User: The target is a DUF4760 domain-containing protein.

Target sequence: MIDETKVTTEEYVAIYNATNAIFLGLLKEIRELSKKKPDAIMSAGKVSIINRVLEDLRLFLDKEPEGKFLDVLDDENLPQTSDSVLIMCQYETALKAFKNKYYRSYKIGQYASKQAWVTPEFLSEYQEYEEY

Starting minibinder sequence: SLRRFKRAVARFRRAVESGAPEEEIEAAGDELVQAAIPLIFADEDESEEELEIEEFIAAVAMFLEKLLGTGGPTREEFEELMRMAERIIRRAEQ

A model of the two together, with the target as the first chain:
Amino acid sequence: MIDETKVTTEEYVAIYNATNAIFLGLLKEIRELSKKKPDAIMSAGKVSIINRVLEDLRLFLDKEPEGKFLDVLDDENLPQTSDSVLIMCQYETALKAFKNKYYRSYKIGQYASKQAWVTPEFLSEYQEYEEY
Amino acid sequence: SLRRFKRAVARFRRAVESGAPEEEIEAAGDELVQAAIPLIFADEDESEEELEIEEFIAAVAMFLEKLLGTGGPTREEFEELMRMAERIIRRAEQ
């Protein structure tokens, strides 16, 4: 039985799919920079690039309990690399929670399962399939 | 890092010029984006170069969106992407 309280939208799934990989790539680079130079001040350009990605993530994450208090990097008093990692890790945690909540396995017979994003479109198709 | 980017540019160019299936062009474009991200961090205080790389990433994303939509991208758009990639490579090698 699908838990209807854990339903997201195709729009949010599309934003997740377009943005999550870019975010993780940026986080990897910032982690590596933080290991070498944790106290270095982030450049304005890097902060701008990161914040555009963080704002895209907030479009859907701020609707989730894990994303309620997410904030972007300070673009007036530029942060250290170590502080930037801490902020971005909050987004990583929220993204994992989002996927765990909405990307789930469902049975498609006695011996098979399928993973899918749970959206109204999925629920409509899943119910029609099982009626046979 | 720059080696990965150069390979990704070559793969993407080959896929588009050969008329590869959309799935192959999309995969090559996705790798091109991922290879570009580390270049943002190659030089600490080169904000203009960092923004150029971001603009390239956005342009690749737009190209792929048009490929999957109606009308498709133009030859001029492809050639501009390749010129941007070549500029990025030239600056990184200096």
């Amino acid at each position: 039985m699908i838990d209807e309280t854990k339903v997201t939208t195709e729009e949010y799934v599309a934003i997740y799919n377009a943005t999550n990989a870019i975010f993780l790539g940026l986080l990897k680079e910032i982690r590596e920079l933080s290991k070498k130079k944790p106290d270095a001040i982030m450049s304005a350009g890097k902060v701008s690039i990161i914040n555009r990605v963080l704002e895209d993530l907030r479009l859907f994450l701020d609707k989730e309990p894990e994303g309620k208090f997410l904030d972007v990097l300070d673009d007036e008093n530029l942060p250290q690399t170590s502080d930037s990692v801490l902020i971005m890790c909050q987004y990583e945690t929220a993204l994992k929670a989002f996927k765990n909540k909405y990307y789930r396995s469902y049975k498609i017979g006695q011996y098979a399962s399928k993973q899918a994003w749970v959206t109204p479109e999925f629920l409509s198709e899943y119910q029609e399939y099982e009626e046979y | 890092s720059l080696r990965r980017f150069k390979r990704a540019v070559a793969r993407f160019r080959r896929a588009v010029e050969s008329g590869a299936p959309e799935e192959e062009i999309e995969a090559a474009g996705d790798e091109l984006v991922q290879a570009a991200i580390p270049l943002i961090f190659a030089d600490e205080d080169e904000s203009e170069e960092e923004l150029e790389i971001e603009e390239f990433i956005a342009a690749v994303a737009m190209f792929l969106e048009k490929l999957l939509g109606t009308g498709g991208p133009t030859r001029e758009e492809f050639e501009e992407l390749m010129r941007m990639a070549e500029r990025i490579i030239r600056r990184a090698e200096q």

Model: All structures and outcomes here are computed predictions, and none has been tested experimentally.

User: The first trial makes the binder edits V33I and D43T. Where does predicted binding stand relative to the start?

Model: Far ahead. In binder helix 2, the longer I33 rests against target I22, which valine only grazed. Binder loop residue T43 gains a backbone hydrogen bond to target K46, and binder D45 gains hydrogen bonds to target S43 and G45. Either edit could be responsible. Both carry forward into the template, meaning the best design so far.

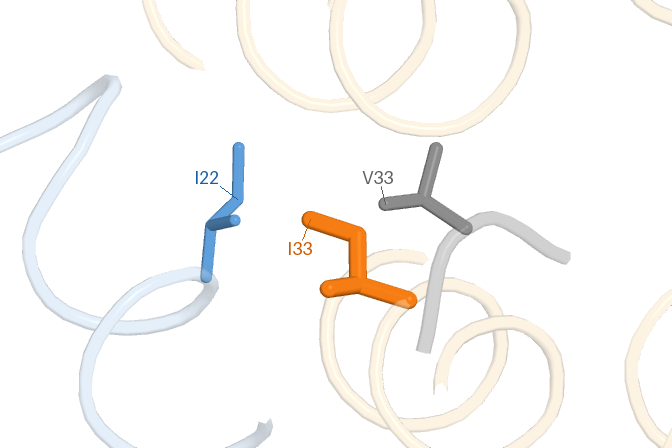
V33I beside target I22, with the old side chain gray, the new one orange and target residues blue. Throughout, dashed lines are the polar contacts of just the one model drawn; the discussion ignores those that don't recur across predictions.

User: Do I33W and E50W reduce predicted affinity?

Model: Yes, sharply, so the template stays. Binder I33 touched target I22, while E50 in binder helix 3 lay against target I49 and formed a salt bridge with K46. The tryptophans may be too bulky, but the variant has no reliable pose to inspect.

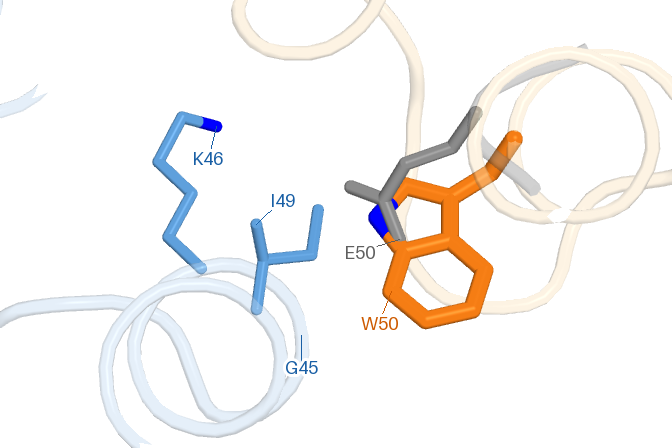
E50W with target G45, K46 and I49.

User: True or false: I40V with A58S boosts predicted affinity.

Model: False; it falls steeply. The shorter V40 in binder helix 2 keeps target I49 but loses K46, and binder D45 loses hydrogen bonds. Binder S58 gains a hydrogen bond to target R52, apparently too little to compensate.

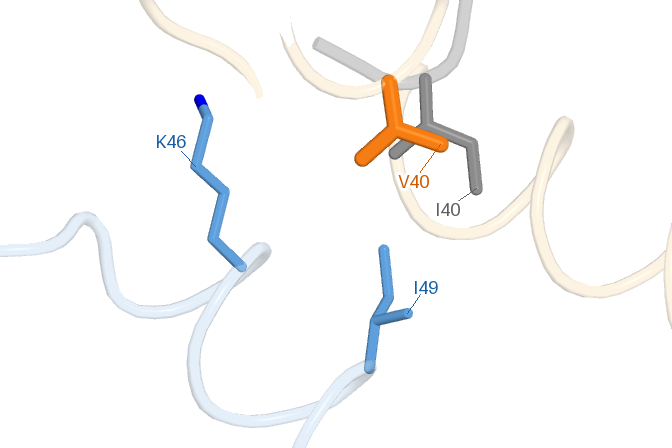
I40V with target K46 and I49.

User: Where do F41M and E50A leave modelled binding?

Model: Far behind the template. In binder helix 2, F41 spanned target L26, E29, I30 and K46, whereas methionine reaches only L26 and K46. Binder A50 gives up the salt bridge to target K46, and the binder shifts. Losing the broad ring and losing the charge may both matter.

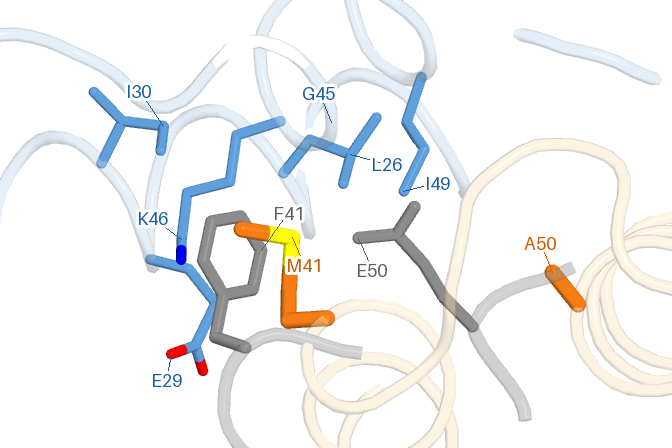
F41M and E50A with target L26, E29, I30, K46 and I49.

User: Do D45E and E50L lower the expected affinity?

Model: Yes, greatly. Binder loop residue D45 formed hydrogen bonds with target S43 and the backbone of G45 and K46, plus a salt bridge with K46. Glutamate keeps the charge but holds no lasting contact, suggesting that length matters. Binder L50 touches target G45 but cannot form a salt bridge.

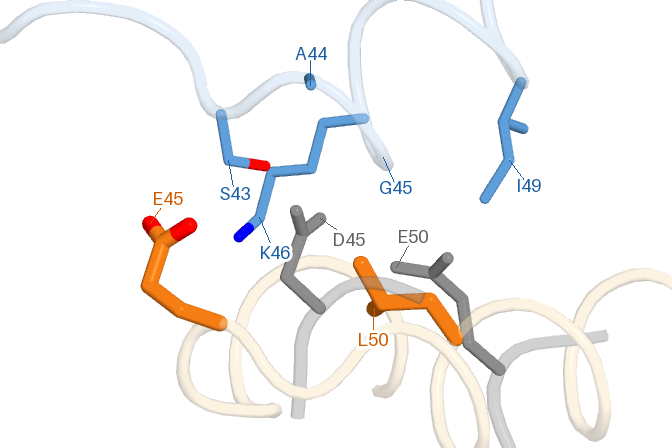
D45E and E50L with target S43 through K46 and I49.

User: True or false: D30W with D45M strengthens predicted binding.

Model: False; it becomes much weaker. W30 in binder helix 2 reaches target A21, where aspartate had no stable partner, but binder M45 loses the polar contacts with target S43, G45 and K46. The added hydrophobic contact probably cannot replace them.

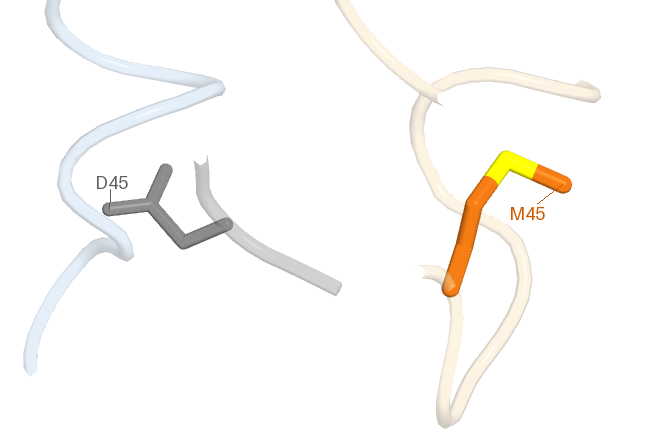
D45M, with the old binder laid onto the new pose and no target residue near enough to draw.

User: How does E46K with A61I compare in predicted binding?

Model: About level with the template, which stays. Binder loop position 46 loses its faint contact with target A44 and G45. In binder helix 3, A61 sat against target A18 and I22, while isoleucine only brushes I22. Binder D45 loses some hydrogen bonds, but new ones from binder S47 and E50 to the same target region may compensate.

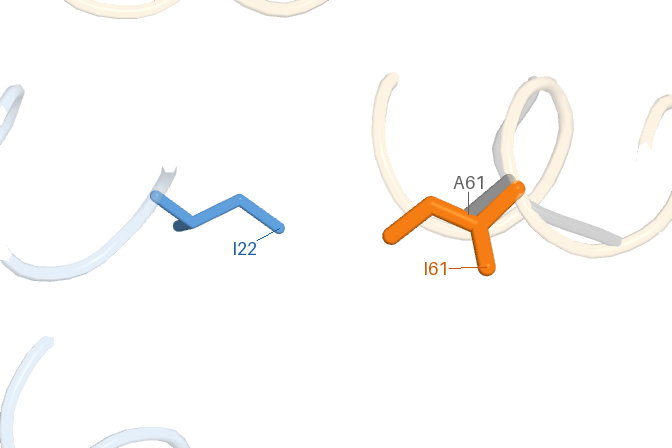
A61I near target I22, with the old binder laid onto the new pose.

User: Do Q34N and I37V reduce computed affinity?

Model: Yes, by a lot. Both shorten side chains in binder helix 2. N34 loses glutamine's hydrogen bond to the backbone of target A21, and V37 keeps target G25 and L26 but trades I22 for E29. The binder shifts, perhaps because the longer side chains helped seat it.

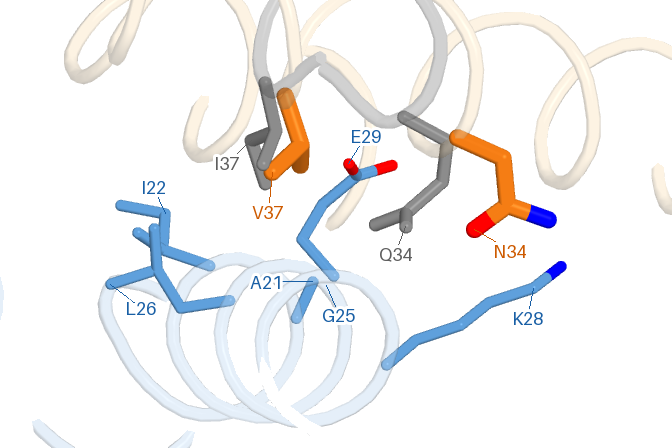
Q34N and I37V with target A21, I22, G25, L26, K28 and E29.

User: True or false: E65G with T70P raises predicted affinity.

Model: True, it goes up, and both edits join the template. In binder helix 3, G65 gives up glutamate's contact with target A14, while binder loop position 70 has no lasting contact before or after. The contacts do not explain the gain.

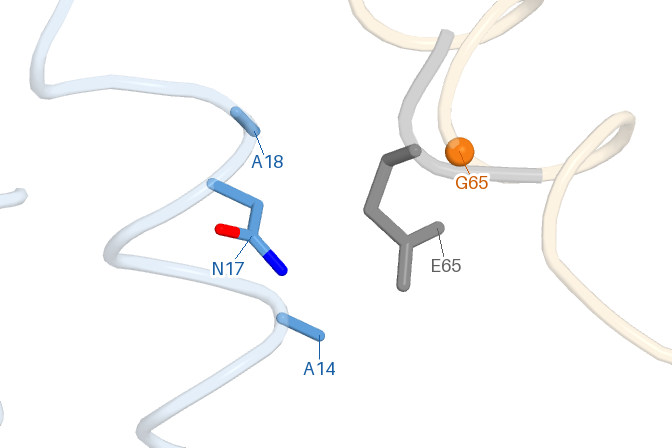
E65G with target A14, N17 and A18.

User: Where does E46T with I57W stand in modelled binding?

Model: Far behind the template. In binder helix 3, W57 keeps isoleucine's contact with target I22 and adds I49. However, binder T46 no longer brushes target A44 and G45, and binder D45 loses hydrogen bonds to target S43, G45 and K46. Either edit might unsettle the loop.

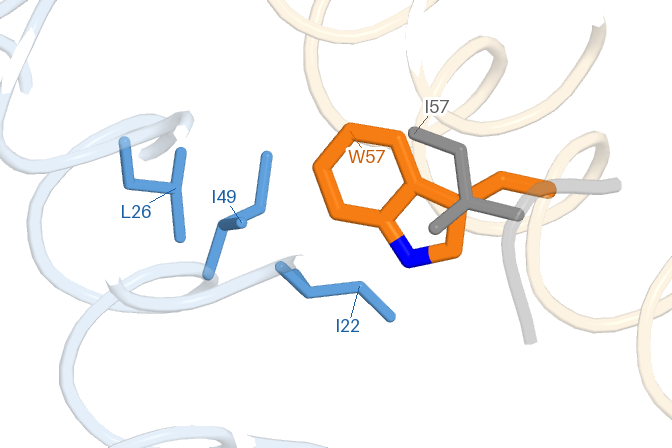
I57W with target I22, L26 and I49.

User: Do P38L and D45T weaken predicted binding?

Model: Yes, severely. P38 in binder helix 2 rested on target E29, which leucine only skims. Binder T45 loses aspartate's whole network with target S43 through K46, plausibly because it is branched and uncharged.

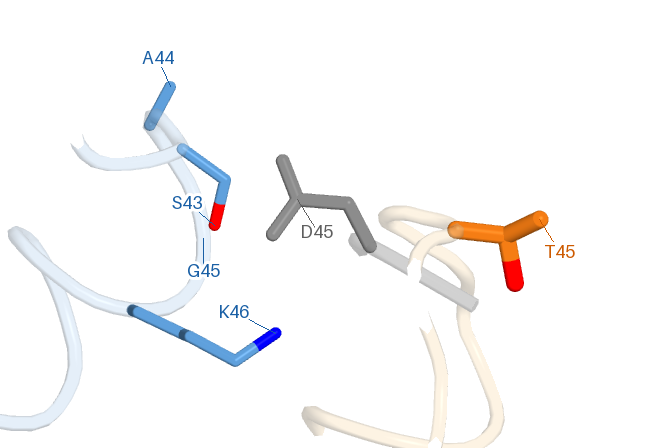
D45T with target S43, A44, G45 and K46.

User: True or false: E48D with I57L improves expected affinity.

Model: False; it stays about level, and neither edit is kept. Both are conservative changes in binder helix 3. Position 48 has no stable target partner either way, and L57 meets target I22 as isoleucine did.

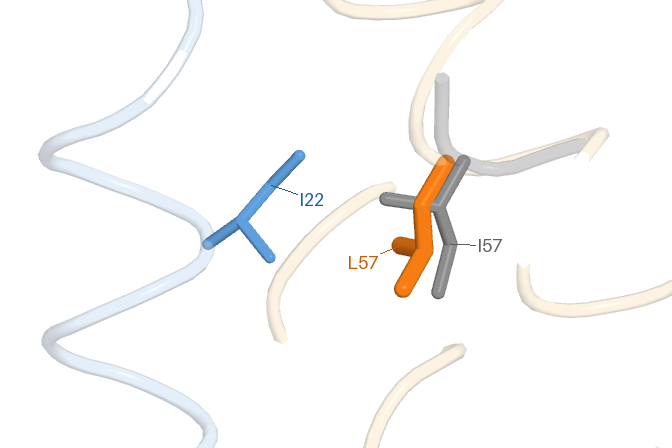
I57L beside target I22.

User: Where do I40D and F41S put predicted binding?

Model: Far behind the template, with no dependable pose. Binder I40 lay against target K46, and binder F41 covered target L26, E29, I30, L33 and K46. Small polar replacements probably leave this largely hydrophobic patch uncovered.

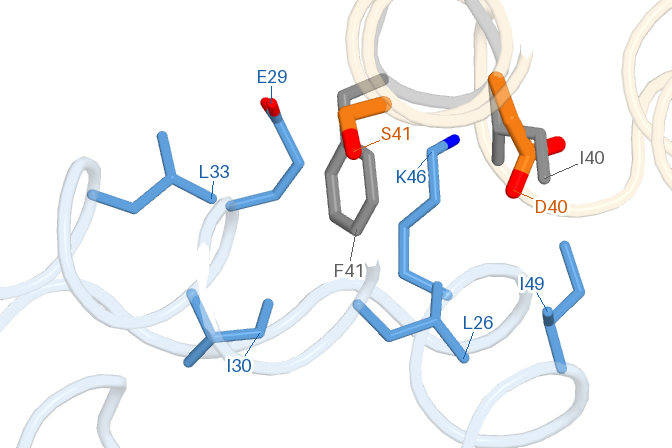
I40D and F41S laid onto the earlier design's pose, with target L26, E29, I30, L33, K46 and I49.

User: Do Q34M and E54D reduce modelled affinity?

Model: Yes, strongly. Binder M34 touches target A21 and G25 but loses the hydrogen bond to A21's backbone. In binder helix 3, D54 preserves the contact with target I49 and the salt bridge with R52. That points toward Q34M, though neither edit is tested alone.

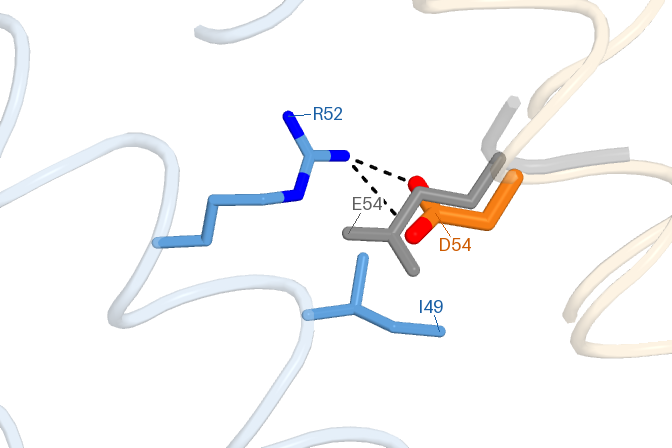
E54D with target I49 and R52.

User: True or false: P38A with I57L boosts predicted affinity.

Model: False; it goes down. Binder A38 scarcely reaches target E29, where proline sat, while binder L57 keeps target I22. Binder Q34 also loses its hydrogen bond. Since I57L was tolerated alongside E48D, P38A is the likelier cause.

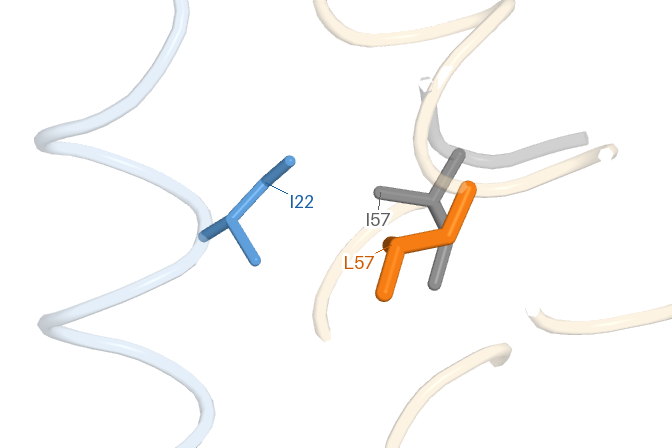
I57L with target I22.

User: How does A58I with A61G compare in computed binding?

Model: It comes out ahead, and both edits enter the template. Binder I58 grazes target I22, where alanine had no stable contact. Binder G61 trades alanine's packing against target A18 for light contact with N17, A18 and I22. Binder I33, I37 and L68 gain target A21, E29 and N17, respectively, so the helices may settle more snugly.

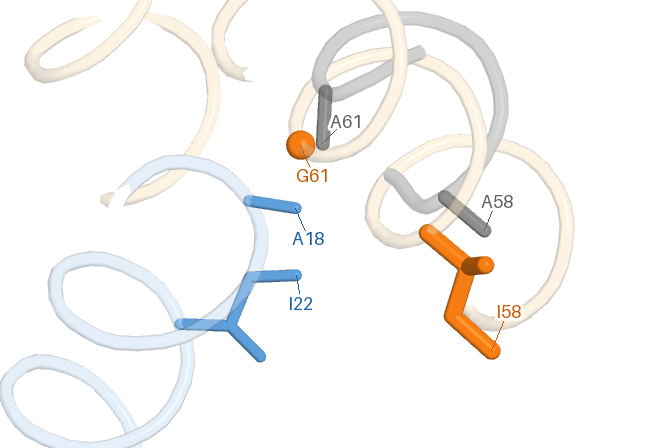
A58I and A61G with target A18 and I22.

User: Do D45Q and G61V lower predicted affinity?

Model: Yes, greatly. Neutral binder Q45 keeps only a faint touch on target K46 in place of aspartate's network. Binder V61 presses on target A18 where glycine only brushed it, but binder I33 loses target A21 and I22, perhaps because the added bulk moves the helices.

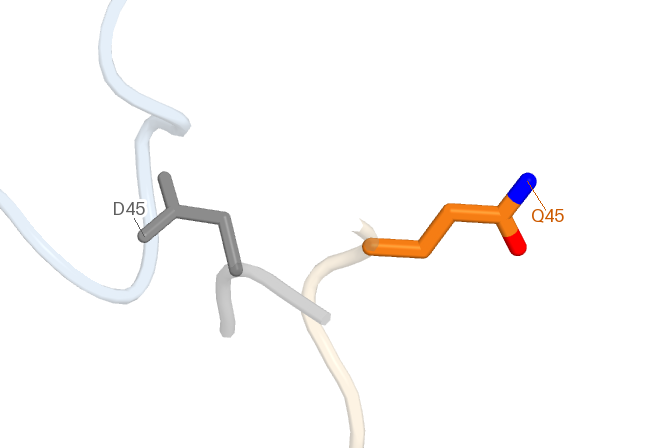
D45Q, with the old binder laid onto the new pose and no target residue close enough to show.

User: True or false: I37K with P38Y increases expected affinity.

Model: False; it drops steeply, and no trustworthy pose emerges. Binder I37 covered target I22, G25, L26 and E29, and binder P38 met target E29. Lysine would put a charge on a mostly nonpolar surface, and tyrosine may crowd it.

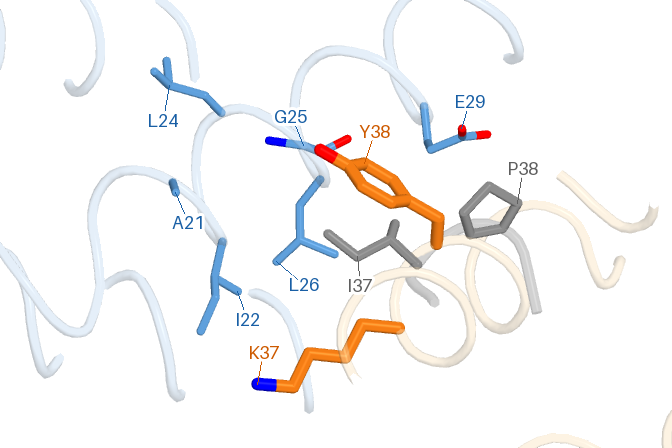
I37K and P38Y with target A21, I22, L24, G25, L26 and E29.

User: Which design is best overall?

Model: The one carrying V33I, D43T, A58I, A61G, E65G and T70P. It is predicted to bind far better than the start, with a confidently modelled interface.

Its sequence: SLRRFKRAVARFRRAVESGAPEEEIEAAGDELIQAAIPLIFATEDESEEELEIEEFIIAVGMFLGKLLGPGGPTREEFEELMRMAERIIRRAEQ

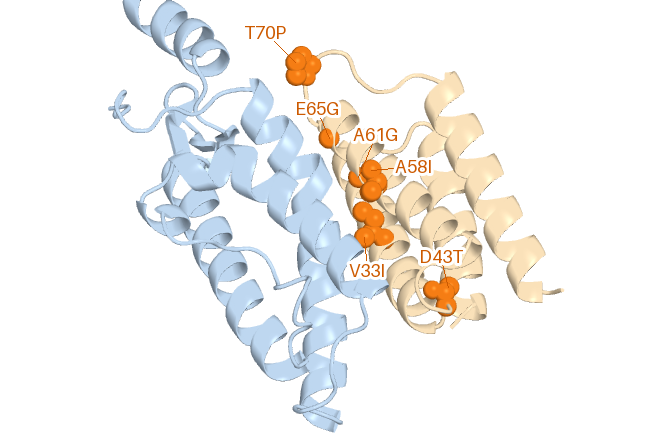
The whole final complex, with the target pale blue, the binder pale orange and side chains that differ from the start as orange spheres.

User: What does this target want from a binder?

Model: The predictions favor a hydrophobic face on binder helix 2: I33 and I37 along target A21, I22 and L26, P38 against target E29, I40 against target K46, and aromatic F41 over target L26, I30 and L33. Binder Q34 adds a hydrogen bond to the backbone of target A21.

Beside that face they favor acidic side chains, with the short binder D45 fitted to target S43 through K46, and binder E50 and E54 paired with target K46 and R52, respectively. Binder T43 contributes through its backbone. On binder helix 3, they favor I58 together with a tiny G61, and accept isoleucine or leucine at 57.

Because the edits come in pairs, individual effects remain inferences. Still, the predictions argue against replacing binder D45 or E50, losing the Q34 hydrogen bond, putting tryptophan at 33 or 57, or making 37, 40 and 41 smaller or polar.